The target is a DUF45 domain-containing protein.

Target sequence: MSRAAPARPAVPTTEPEPKALDVEQPRWPFEVQVVRSTRRKRTVGAQMKGDVLFVTVPSWMSRAEEAVWRDRWADRFRRKANADRVDLRERSTTLARRYDLPRPREIHWSDGMKSQWGSCTPSISTIRLSSRLAAFPSWVLDYVIVHELAHLVVLAHNDEFWRIVHQFPKSERAIGYLIARSDDAEDID

Starting minibinder sequence: MKKLTKKEKKEFIEDIKDWAKDNPDVDDEDIDDQLEFVYIMSKISPEEYRKLFKIAKKIVKKYQ

A model of the two together, with the target as the first chain:
């Protein structure tokens, strides 16, 4: 049985836009410690032990490279921790009821979405969401869910589609947030 | 279709053995985590990745 290769990771995303005050929030909800191993030669790995993420690197690695791999692994574990706390089935059901939209047969996270925040395949009633959304404010995530639920009813981004989506109160703010976080403009639209 | 060199593959195998001895309760996701560096930095093909994953999984099972 073969296992598909993982998608190549994107450059780490920036944090959400800070508030007007210069208050920095911790980048990760856990402590991160780097272990430089003299025995390790060809791998870099990470493992949660308690509330600490241990990132093990070969001792030959430069400090600059170490920082890159530390942040990469810590950002990945942050996304997983955030995703594990989100019940997509429950959220999509609540939003579908609130806005009088169909419930999807399946809704799940996808780590491989690089050019889209979400996608809907209406013929099989399935919604996929970029796991990057798990790190964003909940109203951004909810906007993308509503957007994809609307695609179960309206395929094209016409006036009817936007009437549905704009029922979500923060729709315009969420769109702006997602545009600001896009590297090259490919969005859910 | 890039593959690891013979030396690189030997180094990978030894790293996995040392890791598996120290971490007896690992799963497939943990194995993927260990392979990520070599996959990205050595730019190996997806086919080579799958082969290395199978090798790593076999190694891990010996220490569980």
């Amino acid at each position: 049985m073969s296992r598909a290769a993982p998608a190549r990771p994107a450059v780490p995303t920036t944090e959400p836009e800070p508030k007007a005050l210069d208050v920095e929030q911790p980048r990760w909800p856990f402590e991160v410690q780097v272990v430089r191993s003299t025995r390790r030669k060809r791998t870099v790995g990470a493992q949660m032990k308690g509330d600490v993420l241990f990132v093990t690197v070969p001792s030959w690695m430069s400090r600059a490279e170490e920082a890159v791999w530390r942040d990469r692994w810590a950002d990945r574990f942050r996304r997983k921790a955030n995703a594990d706390r989100v019940d997509l089935r429950e959220r999509s059901t609540t939003l579908a009821r609130r806005y009088d939209l169909p419930r999807p047969r399946e809704i799940h996270w996808s780590d491989g979405m690089k050019s889209q925040w979400g996608s809907c395949t209406p013929s099989i009633s399935t919604i996929r969401l970029s796991s990057r959304l798990a790190a964003f404010p909940s109203w951004v995530l909810d906007y993308v869910i509503v957007h994809e639920l609307a695609h179960l009813v309206v395929l094209a981004h016409n006036d009817e589609f936007w009437r549905i989506v704009h029922q979500f109160p923060k729709s315009e703010r969420a769109i702006g947030y997602l545009i600001a976080r896009s590297d090259d403009a490919e969005d859910i639209d | 279709m890039k593959k690891l060199t013979k030396k690189e593959k030997k180094e990978f195998i030894e790293d996995i053995k040392d890791w598996a001895k120290d971490n007896p309760d690992v799963d497939d996701e943990d194995i993927d985590d260990q392979l990520e560096f070599v996959y990205i930095m050595s730019k190996i093909s997806p086919e080579e990745y799958r082969k290395l994953f199978k090798i790593a999984k076999k190694i891990v099972k010996k220490y569980q």

All structures and effects on binding described here are computational predictions, not measurements.

## Mutant 1: positions 15 and 40

With tyrosine in place of both Asp15 and Ile40 of the binder, predicted affinity drops steeply. In the parent sequence, the best design so far, Asp15 hydrogen-bonds to the target's backbone at Lys41, Arg42 and Thr43, while Ile40 rests on target Trp69. Tyrosine probably cannot reproduce a compact carboxylate's hold on that loop, but the mutant cannot be placed reliably, and either replacement may be responsible.

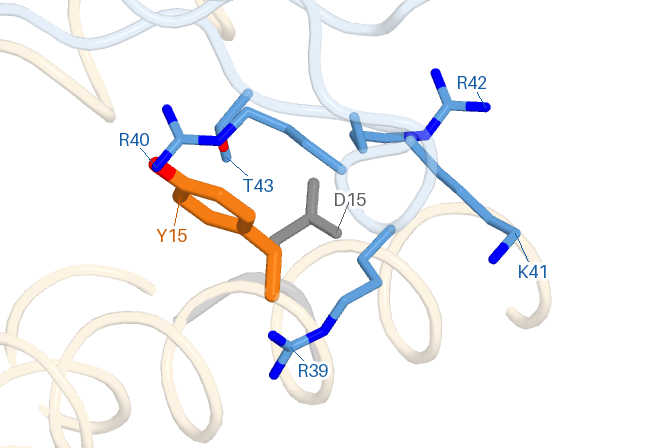
Tyrosine (new side chain, orange) in place of binder Asp15 (old, gray), overlaid on the parent pose beside target Arg39 to Thr43 (blue). Dashes in these pictures mark polar contacts in a single prediction; the text goes by what most predictions agree on, which may be fewer bonds.

## Mutant 2: positions 37 and 41

In this binder, serine in place of Phe37 with phenylalanine in place of Met41 reduces modelled binding. Phe37 lies against target Arg42, Thr43, Val44, Met61 and Trp69, and binder Met41 also touches that tryptophan. Losing the broad ring at 37 is a plausible cost, although the mutant yields no dependable pose to confirm it.

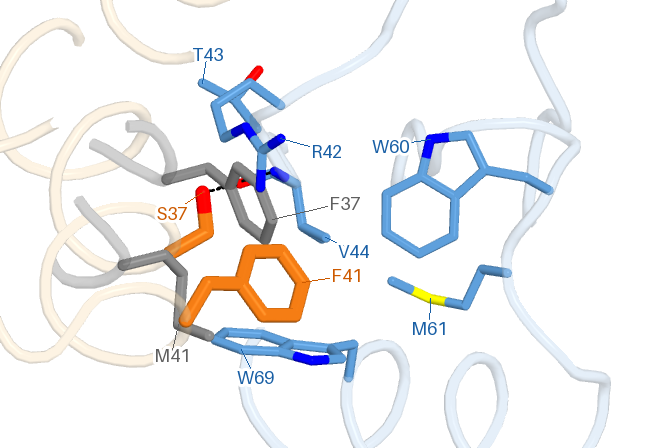
Serine in place of binder Phe37 and phenylalanine in place of Met41, near target Val44, Met61 and Trp69.

## Mutant 3: position 22

According to the structural model, tryptophan in place of binder Asp22 decreases binding. The aspartate only grazes target Arg39 and the mutant's placement is uncertain, so the contacts leave this loss unexplained.

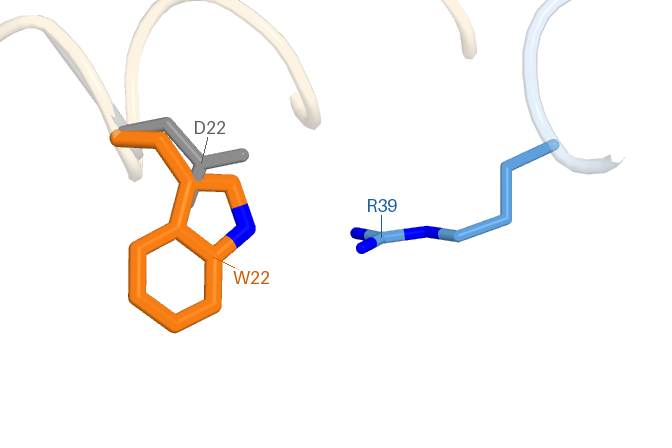
Tryptophan in place of binder Asp22, overlaid on the parent pose near target Arg39.

## Mutant 4: positions 32 and 33

In the mutant with glutamate in place of Asp32 and serine in place of Asp33, predicted recognition of the target about equals that of the parent sequence, which is kept. Position 32 makes no lasting contact in either form. Serine at 33 still touches target Trp73 and trades a salt bridge with target Arg76 for a hydrogen bond and packing, suggesting that the charge is dispensable.

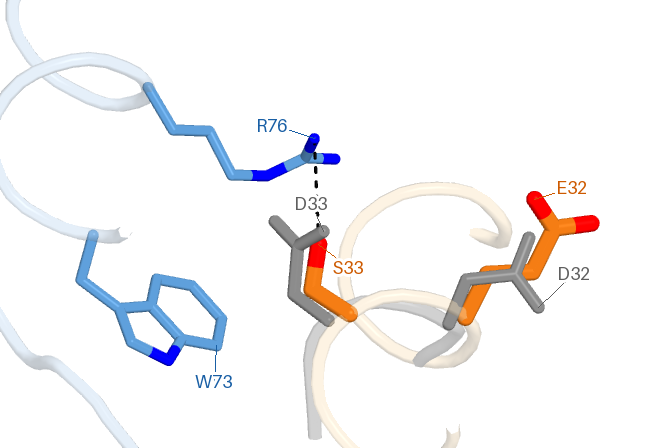
Glutamate in place of binder Asp32 and serine in place of Asp33, with target Trp73 and Arg76.

## Mutant 5: positions 36 and 40

The change is aspartate in place of binder Glu36 and valine in place of Ile40, and the computed verdict is strongly stabilizing for binding. Each side chain loses one carbon. Asp36 keeps the salt bridges to target Arg72 and Arg76 but now lies against target Trp69 instead of Trp73, and Val40 stays on Trp69.

The binder shifts, bringing its Met41 onto target Glu65 and breaking the salt bridge from its Glu29 to target Lys80. Shorter side chains may let the helices fit together better, though neither replacement can be credited alone. Both enter the parent sequence.

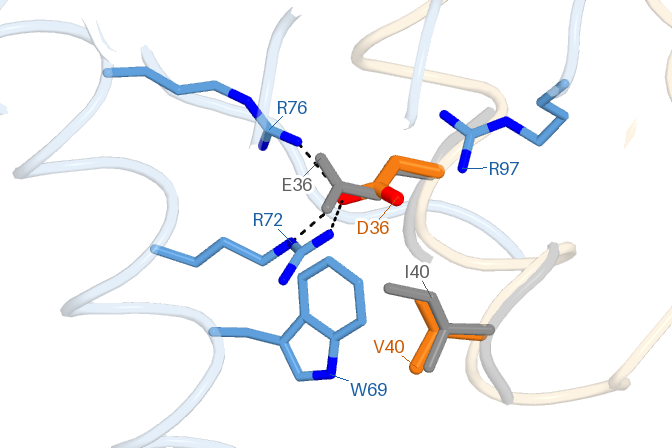
Aspartate in place of binder Glu36 and valine in place of Ile40, with target Trp69, Arg72 and Arg76.

## Mutant 6: positions 11 and 36

With tyrosine in place of binder Glu11 and tryptophan in place of Asp36, expected affinity goes down sharply. Tyr11 still touches target Lys41 and Arg42 but loses the salt bridge to the latter. Trp36 lies against target Arg72, Trp73 and Arg76 without pairing with either charge, and the binder moves. Aromatic packing seems a poor substitute for an acid at one or both sites.

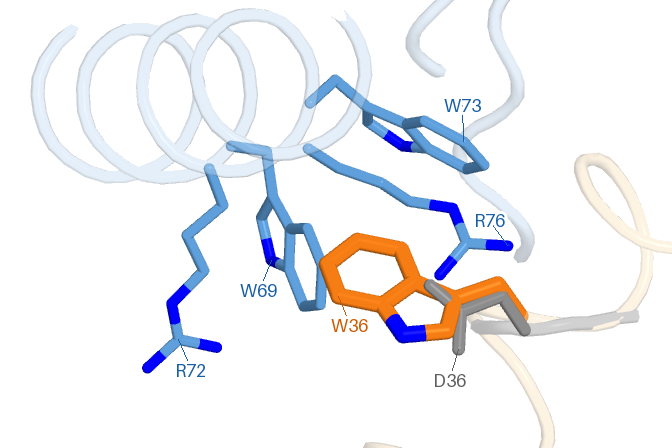
Tryptophan in place of binder Asp36, with target Trp69, Arg72, Trp73 and Arg76.

## Mutant 7: position 37

In this binder, serine in place of Phe37 reduces predicted binding on its own. The ring spans target Arg42 to Val44, Trp60, Met61 and Trp69. Serine reaches only Val44 and Trp69, and its new hydrogen bond to the Val44 backbone apparently cannot repay the lost nonpolar contact.

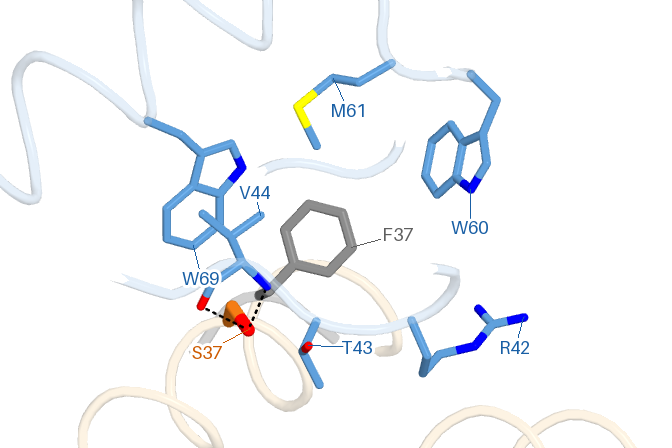
Serine in place of binder Phe37, among target Arg42 to Val44, Trp60, Met61 and Trp69.

## Mutant 8: positions 40 and 49

According to the model, leucine in place of binder Val40 with glutamate in place of Tyr49 greatly decreases binding. Leucine still meets target Trp69, but the binder shifts, its Asp36 leaving that ring and its Met41 leaving target Glu65. Position 49 has no persistent target contact before or after. The larger leucine may fit poorly, or the glutamate may disturb the binder's own fold.

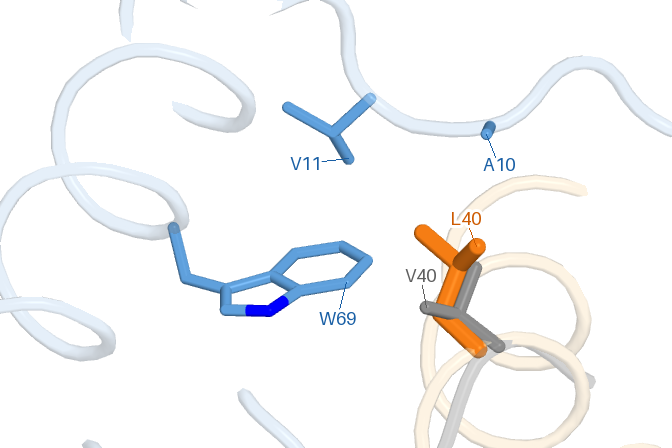
Leucine in place of binder Val40, beside target Trp69.

## Mutant 9: positions 18 and 50

In the mutant with alanine in place of Asp18 and proline in place of Arg50, modelled recognition is poorer than in the parent sequence. Alanine gives up a salt bridge to target Arg39. Position 50 makes no stable target contact, but proline could distort the binder's third helix. Either might account for the altered pose, in which binder Phe12 leaves target Thr43.

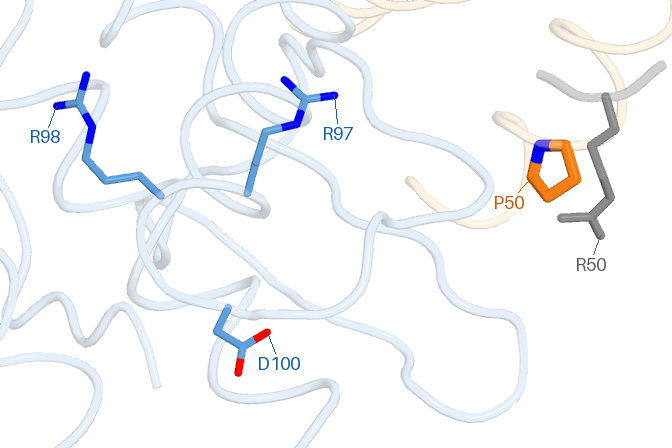
Proline in place of binder Arg50, with target Arg97, Arg98 and Asp100.

## Mutant 10: position 16

Here the change is lysine in place of binder Ile16, and the prediction is severely destabilizing for binding. Isoleucine merely brushes target Thr43, so lost contact explains little, and no reliable pose emerges for the mutant. A positive charge may be unwelcome near this basic target loop, or may upset the binder's internal packing.

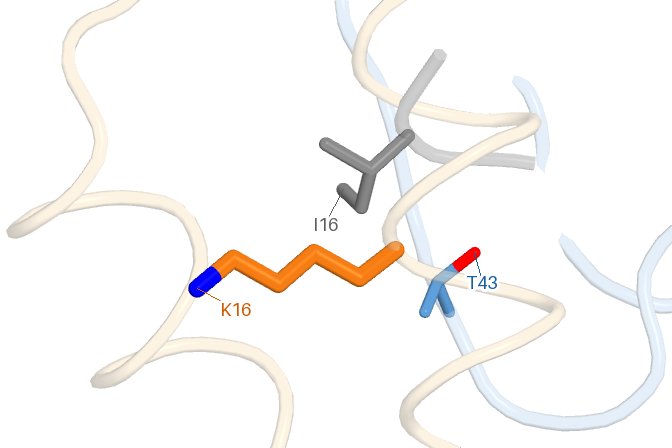
Lysine in place of binder Ile16, near target Thr43.

## Mutant 11: position 33

With leucine in place of binder Asp33, predicted affinity goes up. The salt bridge to target Arg76 disappears, but leucine keeps the packing against target Trp73 and Arg76 and adds Arg72. A tryptophan ring and the carbon stems of arginines can offer a nonpolar surface, which probably suits leucine.

As the binder resettles, its Trp19 reaches target Trp73 and the backbone of its Asp22 hydrogen-bonds to target Gln47, while its Met41 leaves target Glu65 and Trp69. Leu33 joins the parent sequence.

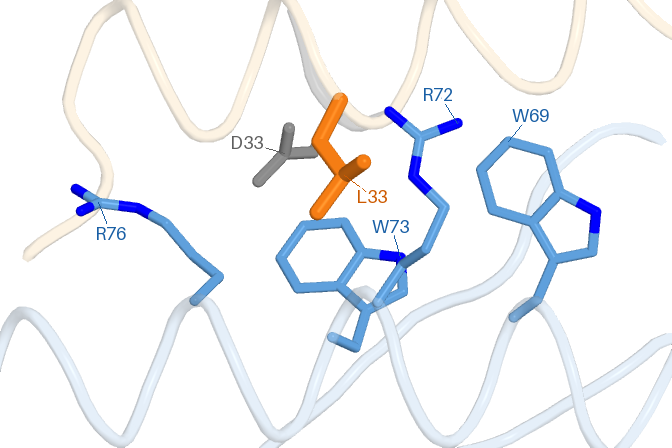
Leucine in place of binder Asp33, with target Arg72, Trp73 and Arg76.

## Mutant 12: positions 15 and 37

In this binder, glutamate in place of Asp15 with histidine in place of Phe37 weakens computed binding. Glu15 preserves the hydrogen bonds to target Lys41 through Thr43. His37 bonds to the backbone of target Arg42 but no longer reaches Trp60. The more polar ring may suit this patch less well, though the longer acid could also contribute.

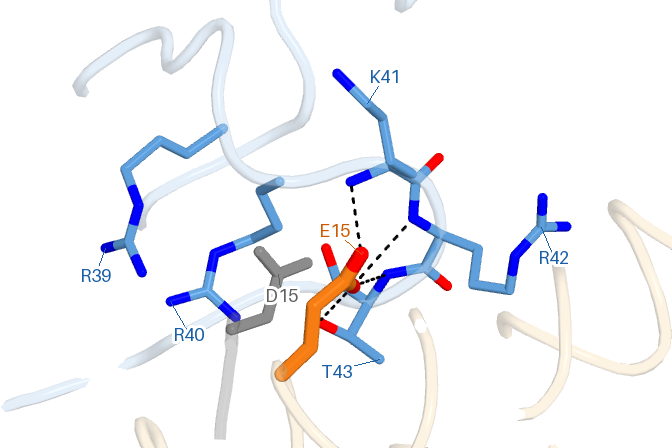
Glutamate in place of binder Asp15, beside target Arg39 to Thr43.

## Mutant 13: positions 19 and 42

According to the structural model, phenylalanine in place of both Trp19 and Ser42 of the binder increases binding. Phe19 retains the contact with target Trp73. Where Ser42 hardly reaches target Arg42, Phe42 lies against both that arginine and target Trp60. This added surface is a likely source of the gain, but neither replacement is tested alone. Both pass into the parent sequence.

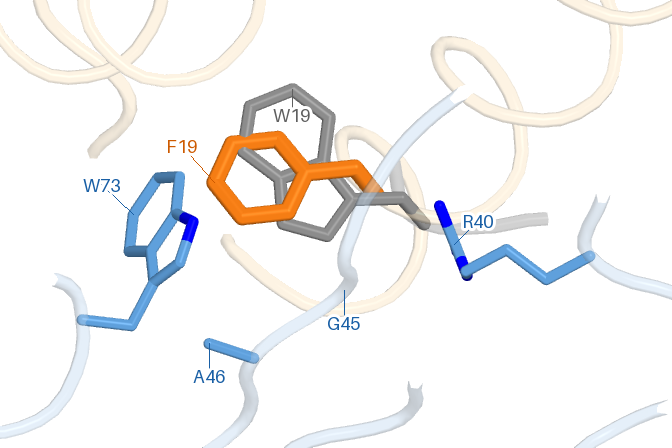
Phenylalanine in place of binder Trp19, with target Arg40, Gly45, Ala46 and Trp73.

## Mutant 14: positions 37 and 42

In the mutant with serine in place of both Phe37 and Phe42, predicted recognition falls below that of the parent sequence. The serines hydrogen-bond to the target loop around Arg42, but neither reaches target Pro58, Trp60 or Met61, which the rings cover between them. The pose changes, and binder Phe12 loses the loop. Again, polar bonds seem not to make up for aromatic packing.

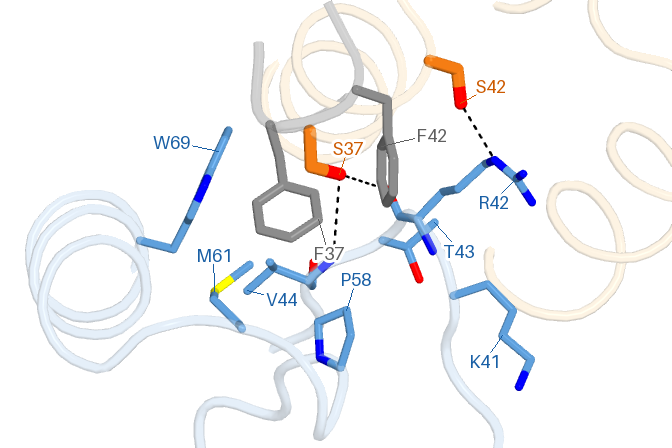
Serine in place of binder Phe37 and Phe42, with target Arg42, Val44, Pro58, Met61 and Trp69.

## Mutant 15: positions 22 and 34

The change is glutamate in place of binder Asp22 and valine in place of Gln34, and the computed verdict is roughly neutral for binding. Glu22 keeps its hold on target Gln47 and adds a salt bridge to target Arg40. Val34 still touches target Thr43 and Trp73 but loses glutamine's hydrogen bonds to Thr43 and the Val44 backbone. Gain and loss may cancel, and the parent sequence stays.

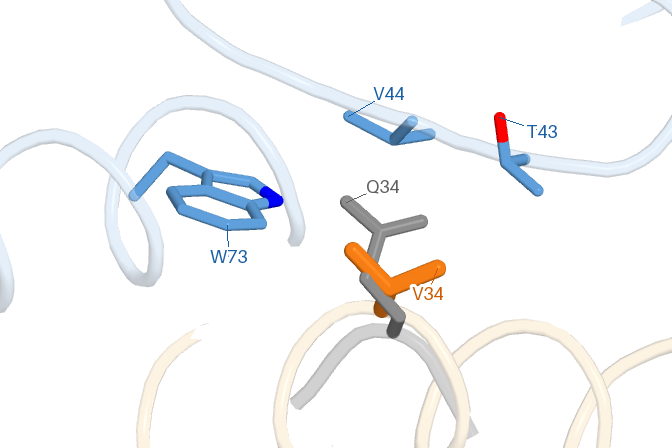
Valine in place of binder Gln34, with target Thr43, Val44 and Trp73.

## What the predictions favor

The best design is mutant 13, which carries Phe19, Leu33, Asp36, Val40 and Phe42 and is predicted to bind far better than the start.

Final sequence: MKKLTKKEKKEFIEDIKDFAKDNPDVDDEDIDLQLDFVYVMFKISPEEYRKLFKIAKKIVKKYQ

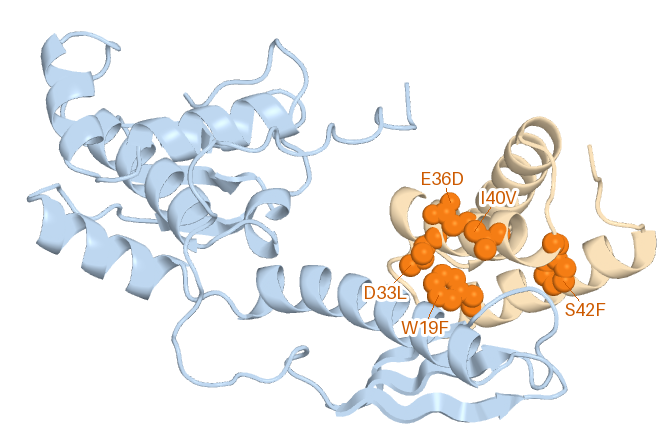
The final complex, with the target pale blue, the binder pale orange and side chains that differ from the start as orange spheres.

The predictions favor a binder that surrounds a nonpolar center with acids. On its first helix, Glu8, Glu11 and Asp18 pair with arginines of the target's Arg39 to Thr43 loop, while binder Asp15 holds that loop's backbone. On its second, the center is Phe37, whose ring covers target Val44, Trp60, Met61 and Trp69, and leucine beats aspartate at 33, against target Trp73. Paired replacements also support a short acid at binder position 36, facing target Arg72, a small hydrophobic residue at 40, and phenylalanines at 19 and 42.

In the binder, the predictions argue directly against serine at 37, lysine at 16 and tryptophan at 22. Less certainly, because these changes come in pairs, they disfavor removing the acids at 11, 15, 18 and 36, enlarging residue 40, or putting proline in the third helix.